Scientist: The site we want to cover poses a mixed chemical problem. The target's Phe106 sits at the end of a helix and offers a broad greasy, aromatic surface, but around it lie exposed backbone at Leu26, Thr27 and Ala105 and the acidic side chains of Asp98 and Asp110. A binder has to cover the grease without leaving the polar groups unsatisfied. The target is a MEKHLA domain-containing protein from Bacteria, and the binder is a nanobody.
Target sequence: MKQYPSPENGYLHEHADLLISSYQRLTGKKLIDSRHVDIGKALFDADFVVVSHGTESDPIFNYGNKSALKSFELSWSEFVALPSRKSAKPLDRDERQDLLARVTAFGFIDDYRGLRISSTGRTFWIENATVWNLIDNNGAFRGQAAMFKP
Starting nanobody: QVQLVESGGGLVQTGDSLRLSCAASGRTSSIYIMGWFRQAPGKERELVAAIATKPDYPYYADFAKGRFTISRDNAKNMLYLRMSSLKPEDTAVYYCAAKRRLGLPRLAGAYDYWGQGTQVTVSS

Computed backbone of the complex, before any changes:
């Protein structure tokens, strides 16, 4: 996904629905309160981070809500050009790869803890992060997503 | 419909090794995760190890790491648990289980199919 989330594209409504529906299907929990009329806007404006990447061999971020852009100190265009492996320090990249393989194999995990790095070199811990597979309505794997509190 | 039948339990001594087998039959292509659980008298059923099947990827409880190995033979529809360095604390009924959905492997309530169990007794 390449366009900045805005009213004109429904805040990337189709992708937001993929993130939200996959989360609920796998975890049994609601990512966004069902009272929201505009789930794309609600997700983009949420006070927790949501990021996702696609299915390529070196996946690139294809979504980050405002909280994610703030935490990683990146613009939208910079964020969706960033390989997701580069959001971790080099020492943690092997651990991150093992995490993604585990999530792929089992569908999700909800107790991840790891160290991330922003574009300015600032490190920050994520704790109790949920990482889940993105599965569309046809059952096709579309990538992986993570959610955490900043 | 999936049927699971365990075998290979018995009485062994501390330090011995033992391999449990689980034969799966029926509509096994629908299974995403298989696992071994155990239940000692007076205790709740607990995960020992699980394996995702597409592709195979193992997961172990902390007490099993380094001592137990889960594996399977997809062509024969068999699940195995090799247990080494057995201790009296490993005494339990061991159950084979399978689930049709991805999810956390440790949650027994999420497994759709269960075997009848096989007793493992480890003497001093």
């Amino acid at each position: 996904m390449k366009q900045y989330p805005s009213p004109e594209n429904g805040y990337l409504h189709e992708h937001a629905d993929l993130l939200i529906s996959s989360y609920q299907r796998l975890t049994g929990k609601k990512l966004i309160d069902s009272r929201h009329v505009d789930i794309g806007k609600a997700l983009f404006d949420a006070d927790f981070v949501v990021v996702s990447h696609g299915t390529e061999s070196d996946p690139i971020f294809n979504y980050g809500n405002k909280s994610a852009l703030k935490s990683f100190e990146l613009s939208w265009s910079e964020f969706v050009a960033l390989p997701s492996r580069k959001s971790a320090k080099p020492l943690d990249r092997d651990e991150r790869q093992d995490l993604l393989a585990r999530v792929t194999a089992f569908g999700f995990i909800d107790d991840y803890r790891g160290l991330r790095i922003s574009s300015t070199g600032r490190t920050f811990w994520i704790e109790n992060a949920t990482v889940w597979n993105l599965i569309d309505n046809n059952g096709a794997f579309r990538g992986q997503a993570a959610m955490f509190k900043p | 419909q999936v049927q699971l039948v365990e075998s290979g339990g018995g009485l062994v001594q501390t330090g011995d090794s033992l391999r449990l087998s689980c034969a799966a039959s029926g509509r096994t292509s629908s299974i995403y995760i298989m696992g071994w659980f155990r239940q000692a008298p007076g205790k709740e059923r607990e995960l020992v190890a699980a394996i995702a099947t597409k592709p195979d990827y193992p997961y172990y409880a902390d007490f099993a790491k380094g001592r137990f190995t889960i594996s399977r033979d997809n062509a024969k529809n068999m699940l195995y648990l090799r247990m080494s360095s057995l201790k009296p604390e490993d005494t339990a009924v061991y159950y084979c289980a399978a689930k049709r959905r991805l999810g956390l492997p440790r949650l027994a309530g999420a497994y759709d199919y269960w075997g009848q169990g096989t007793q493992v007794t480890v003497s001093s």
What does the starting design do here?

Colleague: Most of it gathers around the target's Phe106. Ile33 in CDR1, Ala52, Tyr57 and Tyr59 in CDR2, and Leu102 and Pro105 in CDR3 all lie against that ring. Tyr57 also reaches the target's Ala101, Arg102 and Ala105, Gly103 makes a backbone-to-backbone hydrogen bond with Phe106, and Leu104 covers Phe108. Keep in mind that the structures and the effects we discuss are all computed, not measured: plausible, but unverified.

Scientist: Take S29F + L104A first. Ser29, in CDR1, has no lasting contact with the target, while Leu104, in CDR3, rests on the target's Phe108. What happens when one side chain grows and the other shrinks?

Colleague: The pair is predicted to be tolerated, with no real change in rank, so the working design stays as it was. Phe29 still finds nothing steady to touch. Ala104 gives up Phe108, but its backbone now hydrogen-bonds with the backbone of Leu26. Elsewhere, Ile33 loses Phe106 and Gly103 loses its hydrogen bond there, while Ala50, Pro55 and Tyr59 pick up new contacts. Gains and losses may simply offset each other.

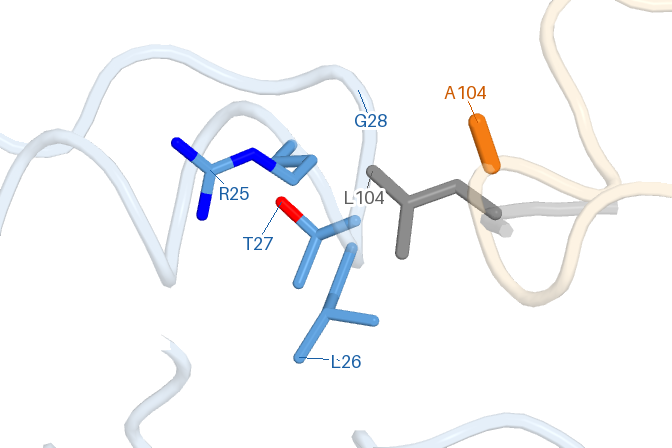
Close-up of L104A near the target's Arg25, Leu26, Thr27 and Gly28, with the old binder laid onto the new pose; the old side chain is gray, the new one orange and the target's residues blue. Here and below, any dashes link polar atoms that lie close in one sampled model; the description keeps to bonds found in a majority of the models.

Scientist: Now G103F. Gly103 has no side chain, and its backbone holds the backbone of the target's Phe106. Could an aromatic ring add to the greasy contact?

Colleague: The mutation is predicted to impair binding, and it is not kept. The model gives no dependable placement for Phe103, so there are no new contacts to read. A likely reason is size: a bulky ring has to fit where the backbone itself sits close to the target.

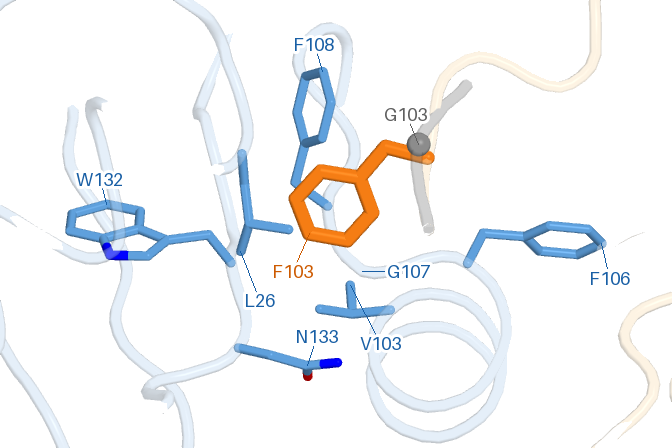
Close-up of G103F, with the variant laid onto the earlier design's pose, showing the target's Leu26, Val103, Phe106, Gly107, Phe108, Trp132 and Asn133.

Scientist: Back to position 104, this time with L104N alone. Leu104 covers Phe108, and asparagine swaps that greasy side chain for a polar one of similar size.

Colleague: That is a large predicted gain, and Asn104 enters the working design. Its backbone hydrogen-bonds with Leu26, its side chain hydrogen-bonds to the backbone of Thr27, and it still touches Thr27 and Phe108. The probable benefit is that a polar side chain can satisfy exposed backbone that leucine could only cover.

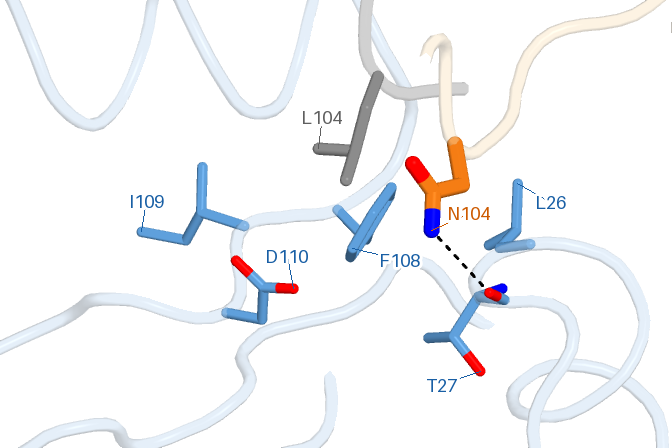
Close-up of L104N beside the target's Leu26, Thr27, Phe108, Ile109 and Asp110.

Scientist: What about I33P + R106K? Ile33 lies against Phe106, and Arg106, in CDR3, forms a salt bridge with the target's Asp110. Lysine at least keeps the positive charge.

Colleague: Together they are computed to be strongly unfavorable, so both are dropped. Neither new residue gets a reliable position. Proline restricts the backbone and lacks isoleucine's shape, which may disturb CDR1, but the pair can't tell us how much of the loss belongs to each mutation.

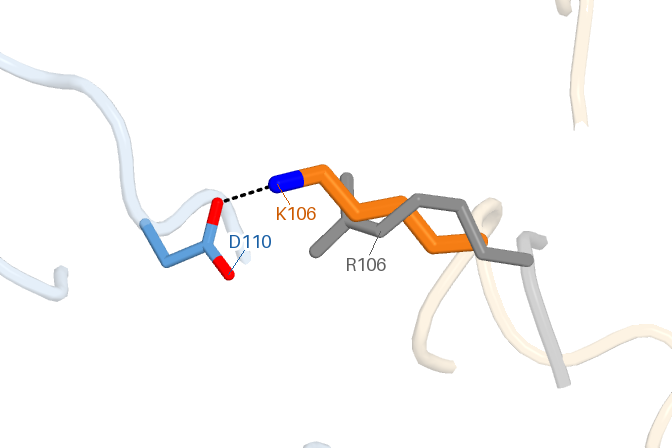
Close-up of R106K beside the target's Asp110.

Scientist: Then Y57R + L102W. In the working design Tyr57 hydrogen-bonds to Asp98 and touches Ala101, Arg102, Ala105 and Phe106 of the target. Leu102 covers Phe106. Arginine might pair with Asp98, and tryptophan offers more aromatic surface.

Colleague: The predicted loss is large, and the working design is unchanged. No trustworthy pose emerges for either residue. One plausible problem is that Arg57 brings a positive charge close to the target's own Arg102, although the bulk of Trp102 could matter just as much.

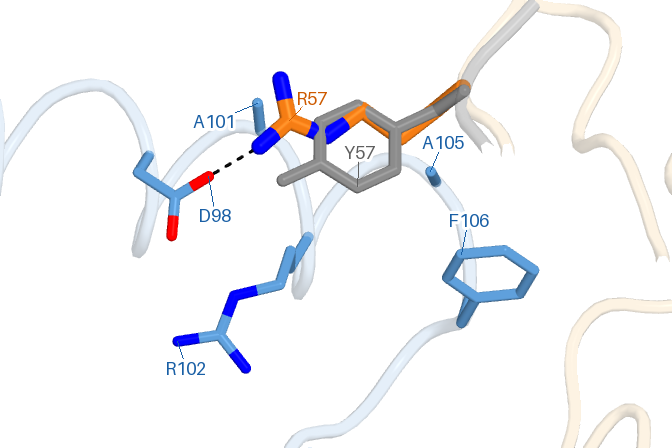
Close-up of Y57R with the target's Asp98, Ala101, Arg102, Ala105 and Phe106.

Scientist: Consider N104K. Asn104 now holds the backbones of Leu26 and Thr27 and touches Phe108. Lysine is longer and charged, with Asp110 nearby.

Colleague: It ranks worse, and Asn104 stays. Lys104 does form a salt bridge with Asp110 and keeps Phe108, but both hydrogen bonds of Asn104 disappear, and so does the salt bridge from Arg106 to Asp110. The charge pairing seems to be moved rather than added, at the cost of the backbone bonds.

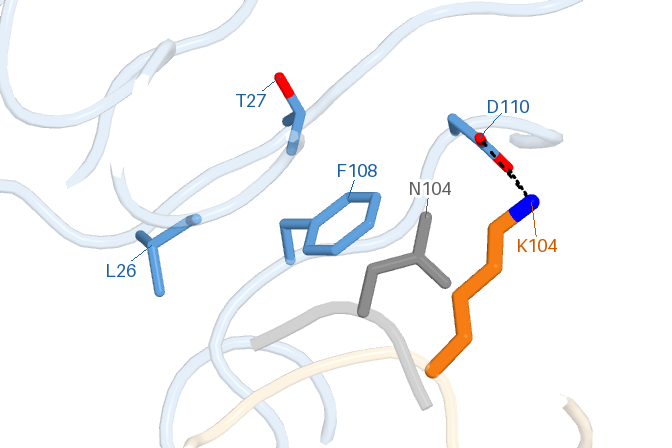
Close-up of N104K with the target's Leu26, Thr27, Phe108 and Asp110.

Scientist: Next, G103K + P105E, on either side of Asn104. Gly103 has its backbone bond to Phe106, and Pro105 rests on the same residue. This puts two charged side chains into the middle of the loop.

Colleague: Binding is predicted to be much poorer, and neither mutation is carried forward. The model can't place Lys103 or Glu105 with any assurance. Charged groups beside a greasy ring are a reasonable suspect, but the two mutations are not separated here.

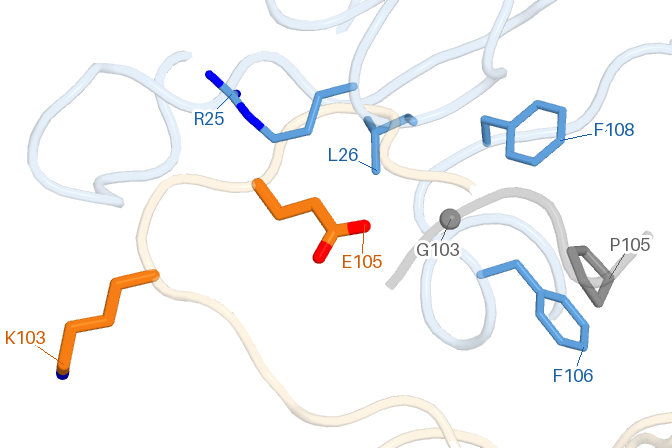
Close-up of G103K + P105E, with the variant laid onto the earlier design's pose, showing the target's Arg25, Leu26, Phe106 and Phe108.

Scientist: In CDR2, try A52Q + Y59F. Ala52 is a small residue against Ala105 and Phe106, and Tyr59 lies on Phe106. Glutamine is larger and polar, while phenylalanine only removes a hydroxyl.

Colleague: This design falls far behind, so Ala52 and Tyr59 remain. Neither Gln52 nor Phe59 settles in a believable position. The larger change is at 52, where extra length may not fit, but this pair alone can't assign the damage.

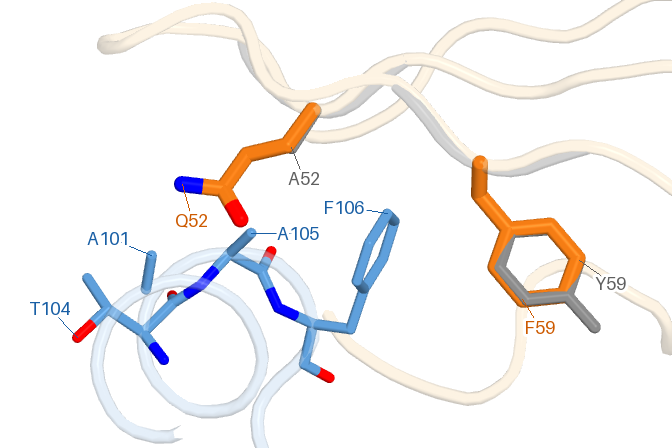
Close-up of A52Q + Y59F, with the variant laid onto the earlier design's pose, showing the target's Ala101, Thr104, Ala105 and Phe106.

Scientist: How about Y32K + L102R? Tyr32, in CDR1, has no steady contact. Leu102 covers Phe106, and replacing it with arginine looks risky on a greasy patch.

Colleague: The pair is predicted to be advantageous, and both mutations join the working design. Lys32 still touches nothing steadily. Arg102 stays against Phe106, adds contact with Ala105, and its side chain hydrogen-bonds to the backbone of Ala105. Arginine's long chain can probably cover the ring while its charged end finds a polar partner, though Lys32's share is unknown.

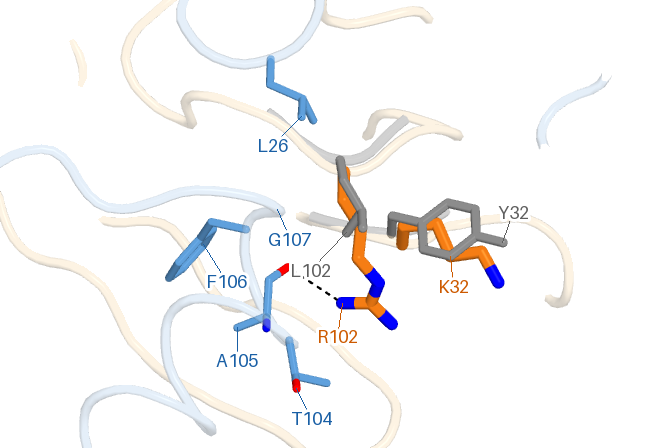
Close-up of L102R + Y32K with the target's Leu26, Thr104, Ala105, Phe106 and Gly107.

Scientist: Let's test position 52 by itself, with A52V. Ala52 touches Ala105 and Phe106, and valine is only slightly larger and still greasy.

Colleague: Even so, it is predicted to be severely damaging, and Ala52 stays. Val52 has no pose worth trusting. Since valine keeps the greasy character, the likely trouble is its added, branched bulk in a tight space.

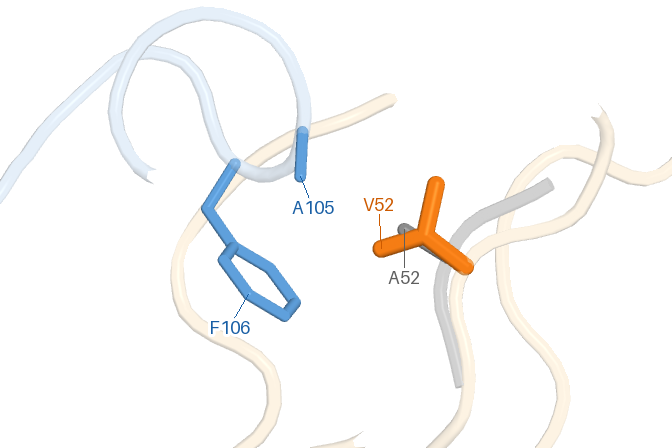
Close-up of A52V beside the target's Ala105 and Phe106.

Scientist: And N104I? Asn104 still has its two hydrogen bonds, to Leu26 and Thr27, plus contact with Phe108. Isoleucine would put grease back beside that ring.

Colleague: That is another steep predicted loss, and Asn104 is retained. The placement of Ile104 is too uncertain to read contacts from. What can be said is that isoleucine has no polar group to replace asparagine's side-chain hydrogen bond, and its branched shape may also sit badly in the loop.

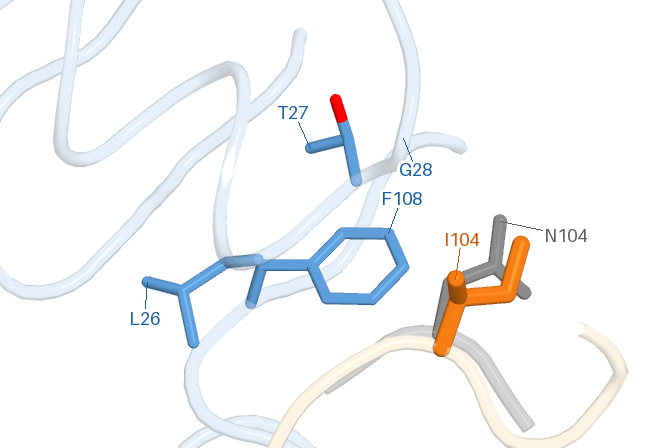
Close-up of N104I with the target's Leu26, Thr27, Gly28 and Phe108.

Scientist: Now Y57F + P105V. Tyr57 bonds to Asp98 and touches Ala101, Arg102, Ala105 and Phe106, while Pro105 rests on Phe106. Both replacements remain greasy.

Colleague: They rank far worse together, and the working design keeps Tyr57 and Pro105. Phe57 still meets Ala101, Arg102 and Phe106 but has no hydrogen bond to Asp98, which fits the missing hydroxyl. Val105 still touches Phe106. The whole pose shifts, though, and bonds made by Gly103 and Asn104 are lost, so the blame can't be divided.

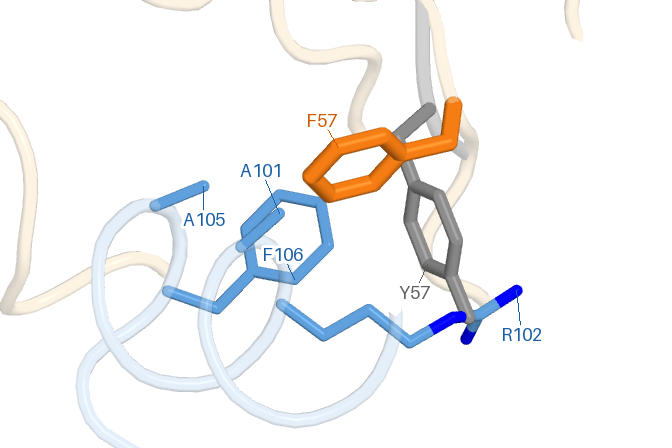
Close-up of Y57F, with the old binder laid onto the new pose, showing the target's Ala101, Arg102, Ala105 and Phe106.

Scientist: Then R100P + N104D. Arg100, in CDR3, has no steady contact. Asn104 holds Leu26 and Thr27, and aspartate is nearly the same size but negative, close to the target's Asp110.

Colleague: Despite that, the pair is computed to be favorable, and both mutations are carried forward. Asp104 keeps the backbone bond to Leu26 and the contact with Phe108, but loses the side-chain bond to Thr27 and sits near the like charge of Asp110. Pro100 makes no steady contact. The contacts don't explain the gain. Proline may stiffen the loop, but that is only a guess.

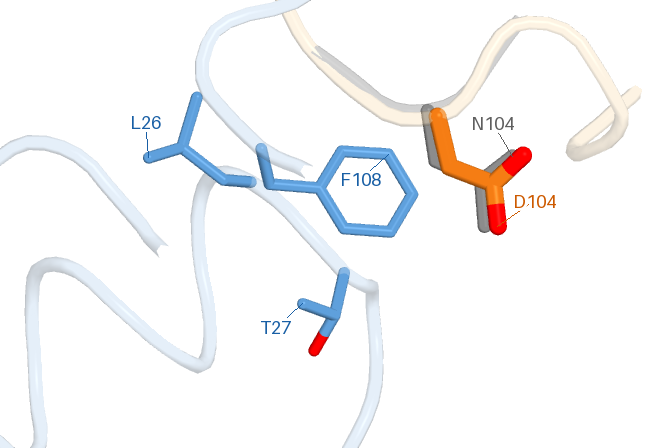
Close-up of N104D with the target's Leu26, Thr27 and Phe108.

Scientist: Try Y59F + L107V. Tyr59 lies on Phe106, and Leu107, late in CDR3, only grazes Thr27 and Gly28.

Colleague: No meaningful change is predicted, so the working design stands. Phe59 rests on Phe106 just as tyrosine did, Val107 brushes Thr27, and Asp104 gains contact with Thr27. The aromatic ring at 59 appears to matter more than its hydroxyl.

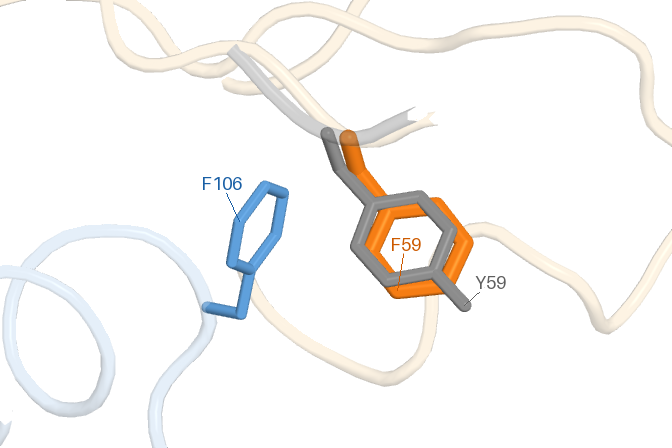
Close-up of Y59F beside the target's Phe106.

Scientist: What of Y57I + L107S? Tyr57 still has its bond to Asp98 and its broad contact with Ala101, Arg102, Ala105 and Phe106. Leu107 makes only its slight contact.

Colleague: A predicted loss, and neither is adopted. Ile57 keeps Ala105 and Phe106 but loses Asp98, Ala101 and the target's Arg102. Ser107 touches nothing steadily, and the binder's Arg102 regains Ala105. Isoleucine has neither the ring nor the hydroxyl of tyrosine, which probably contributes.

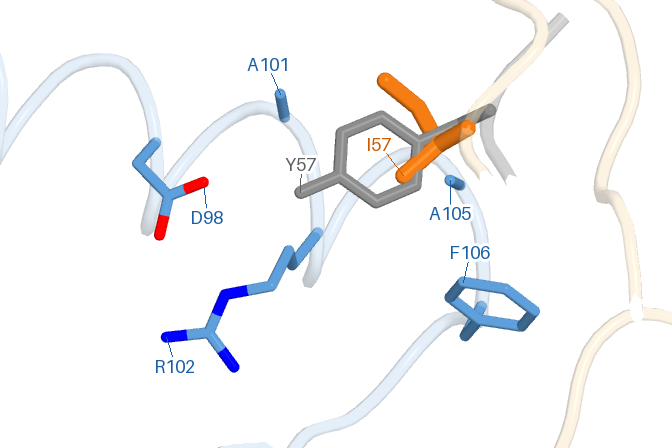
Close-up of Y57I with the target's Asp98, Ala101, Arg102, Ala105 and Phe106.

Scientist: So where does the working design end up?

Colleague: It carries Y32K + R100P + L102R + L104D relative to the start, is the best of all the designs, and ranks far better than the starting one in the predictions.
Final design: QVQLVESGGGLVQTGDSLRLSCAASGRTSSIKIMGWFRQAPGKERELVAAIATKPDYPYYADFAKGRFTISRDNAKNMLYLRMSSLKPEDTAVYYCAAKPRRGDPRLAGAYDYWGQGTQVTVSS

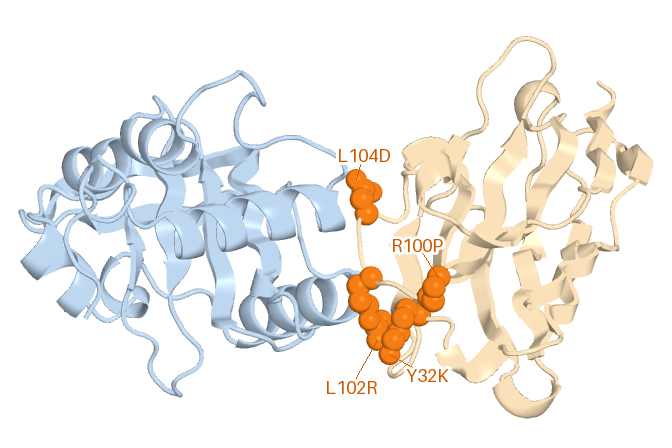
The whole final complex, with the target in pale blue, the binder in pale orange, and the side chains that differ from the start as orange spheres.

Scientist: What does this target want from a binder, then?

Colleague: The predictions favor a close, mostly greasy and aromatic cover over Phe106, edged with well-placed polar groups. Position 52 wants to stay as small as alanine: valine alone is heavily penalized, and glutamine fails in a pair. Tyrosine suits 57, where it combines ring contact with a bond to Asp98. Arginine, phenylalanine and isoleucine all rank worse there, though always alongside a second mutation. At 59 an aromatic ring seems sufficient.

Scientist: And CDR3?

Colleague: Keep glycine at 103, since phenylalanine alone is predicted to hurt. Arginine at 102 looks useful for covering Phe106 while bonding to the backbone of Ala105, but its gain arrives with Y32K. At 104, a short polar side chain is favored: asparagine clearly beats leucine, and aspartate does well together with R100P, while lysine and isoleucine fall behind asparagine. Proline at 105 and arginine at 106, facing Asp110, are sensible to keep, as is isoleucine at 33, though these were changed only in pairs. Above all, avoid bulk at 52 and 103, and don't trade the backbone bonds near Leu26 and Thr27 for one more charge aimed at Asp110.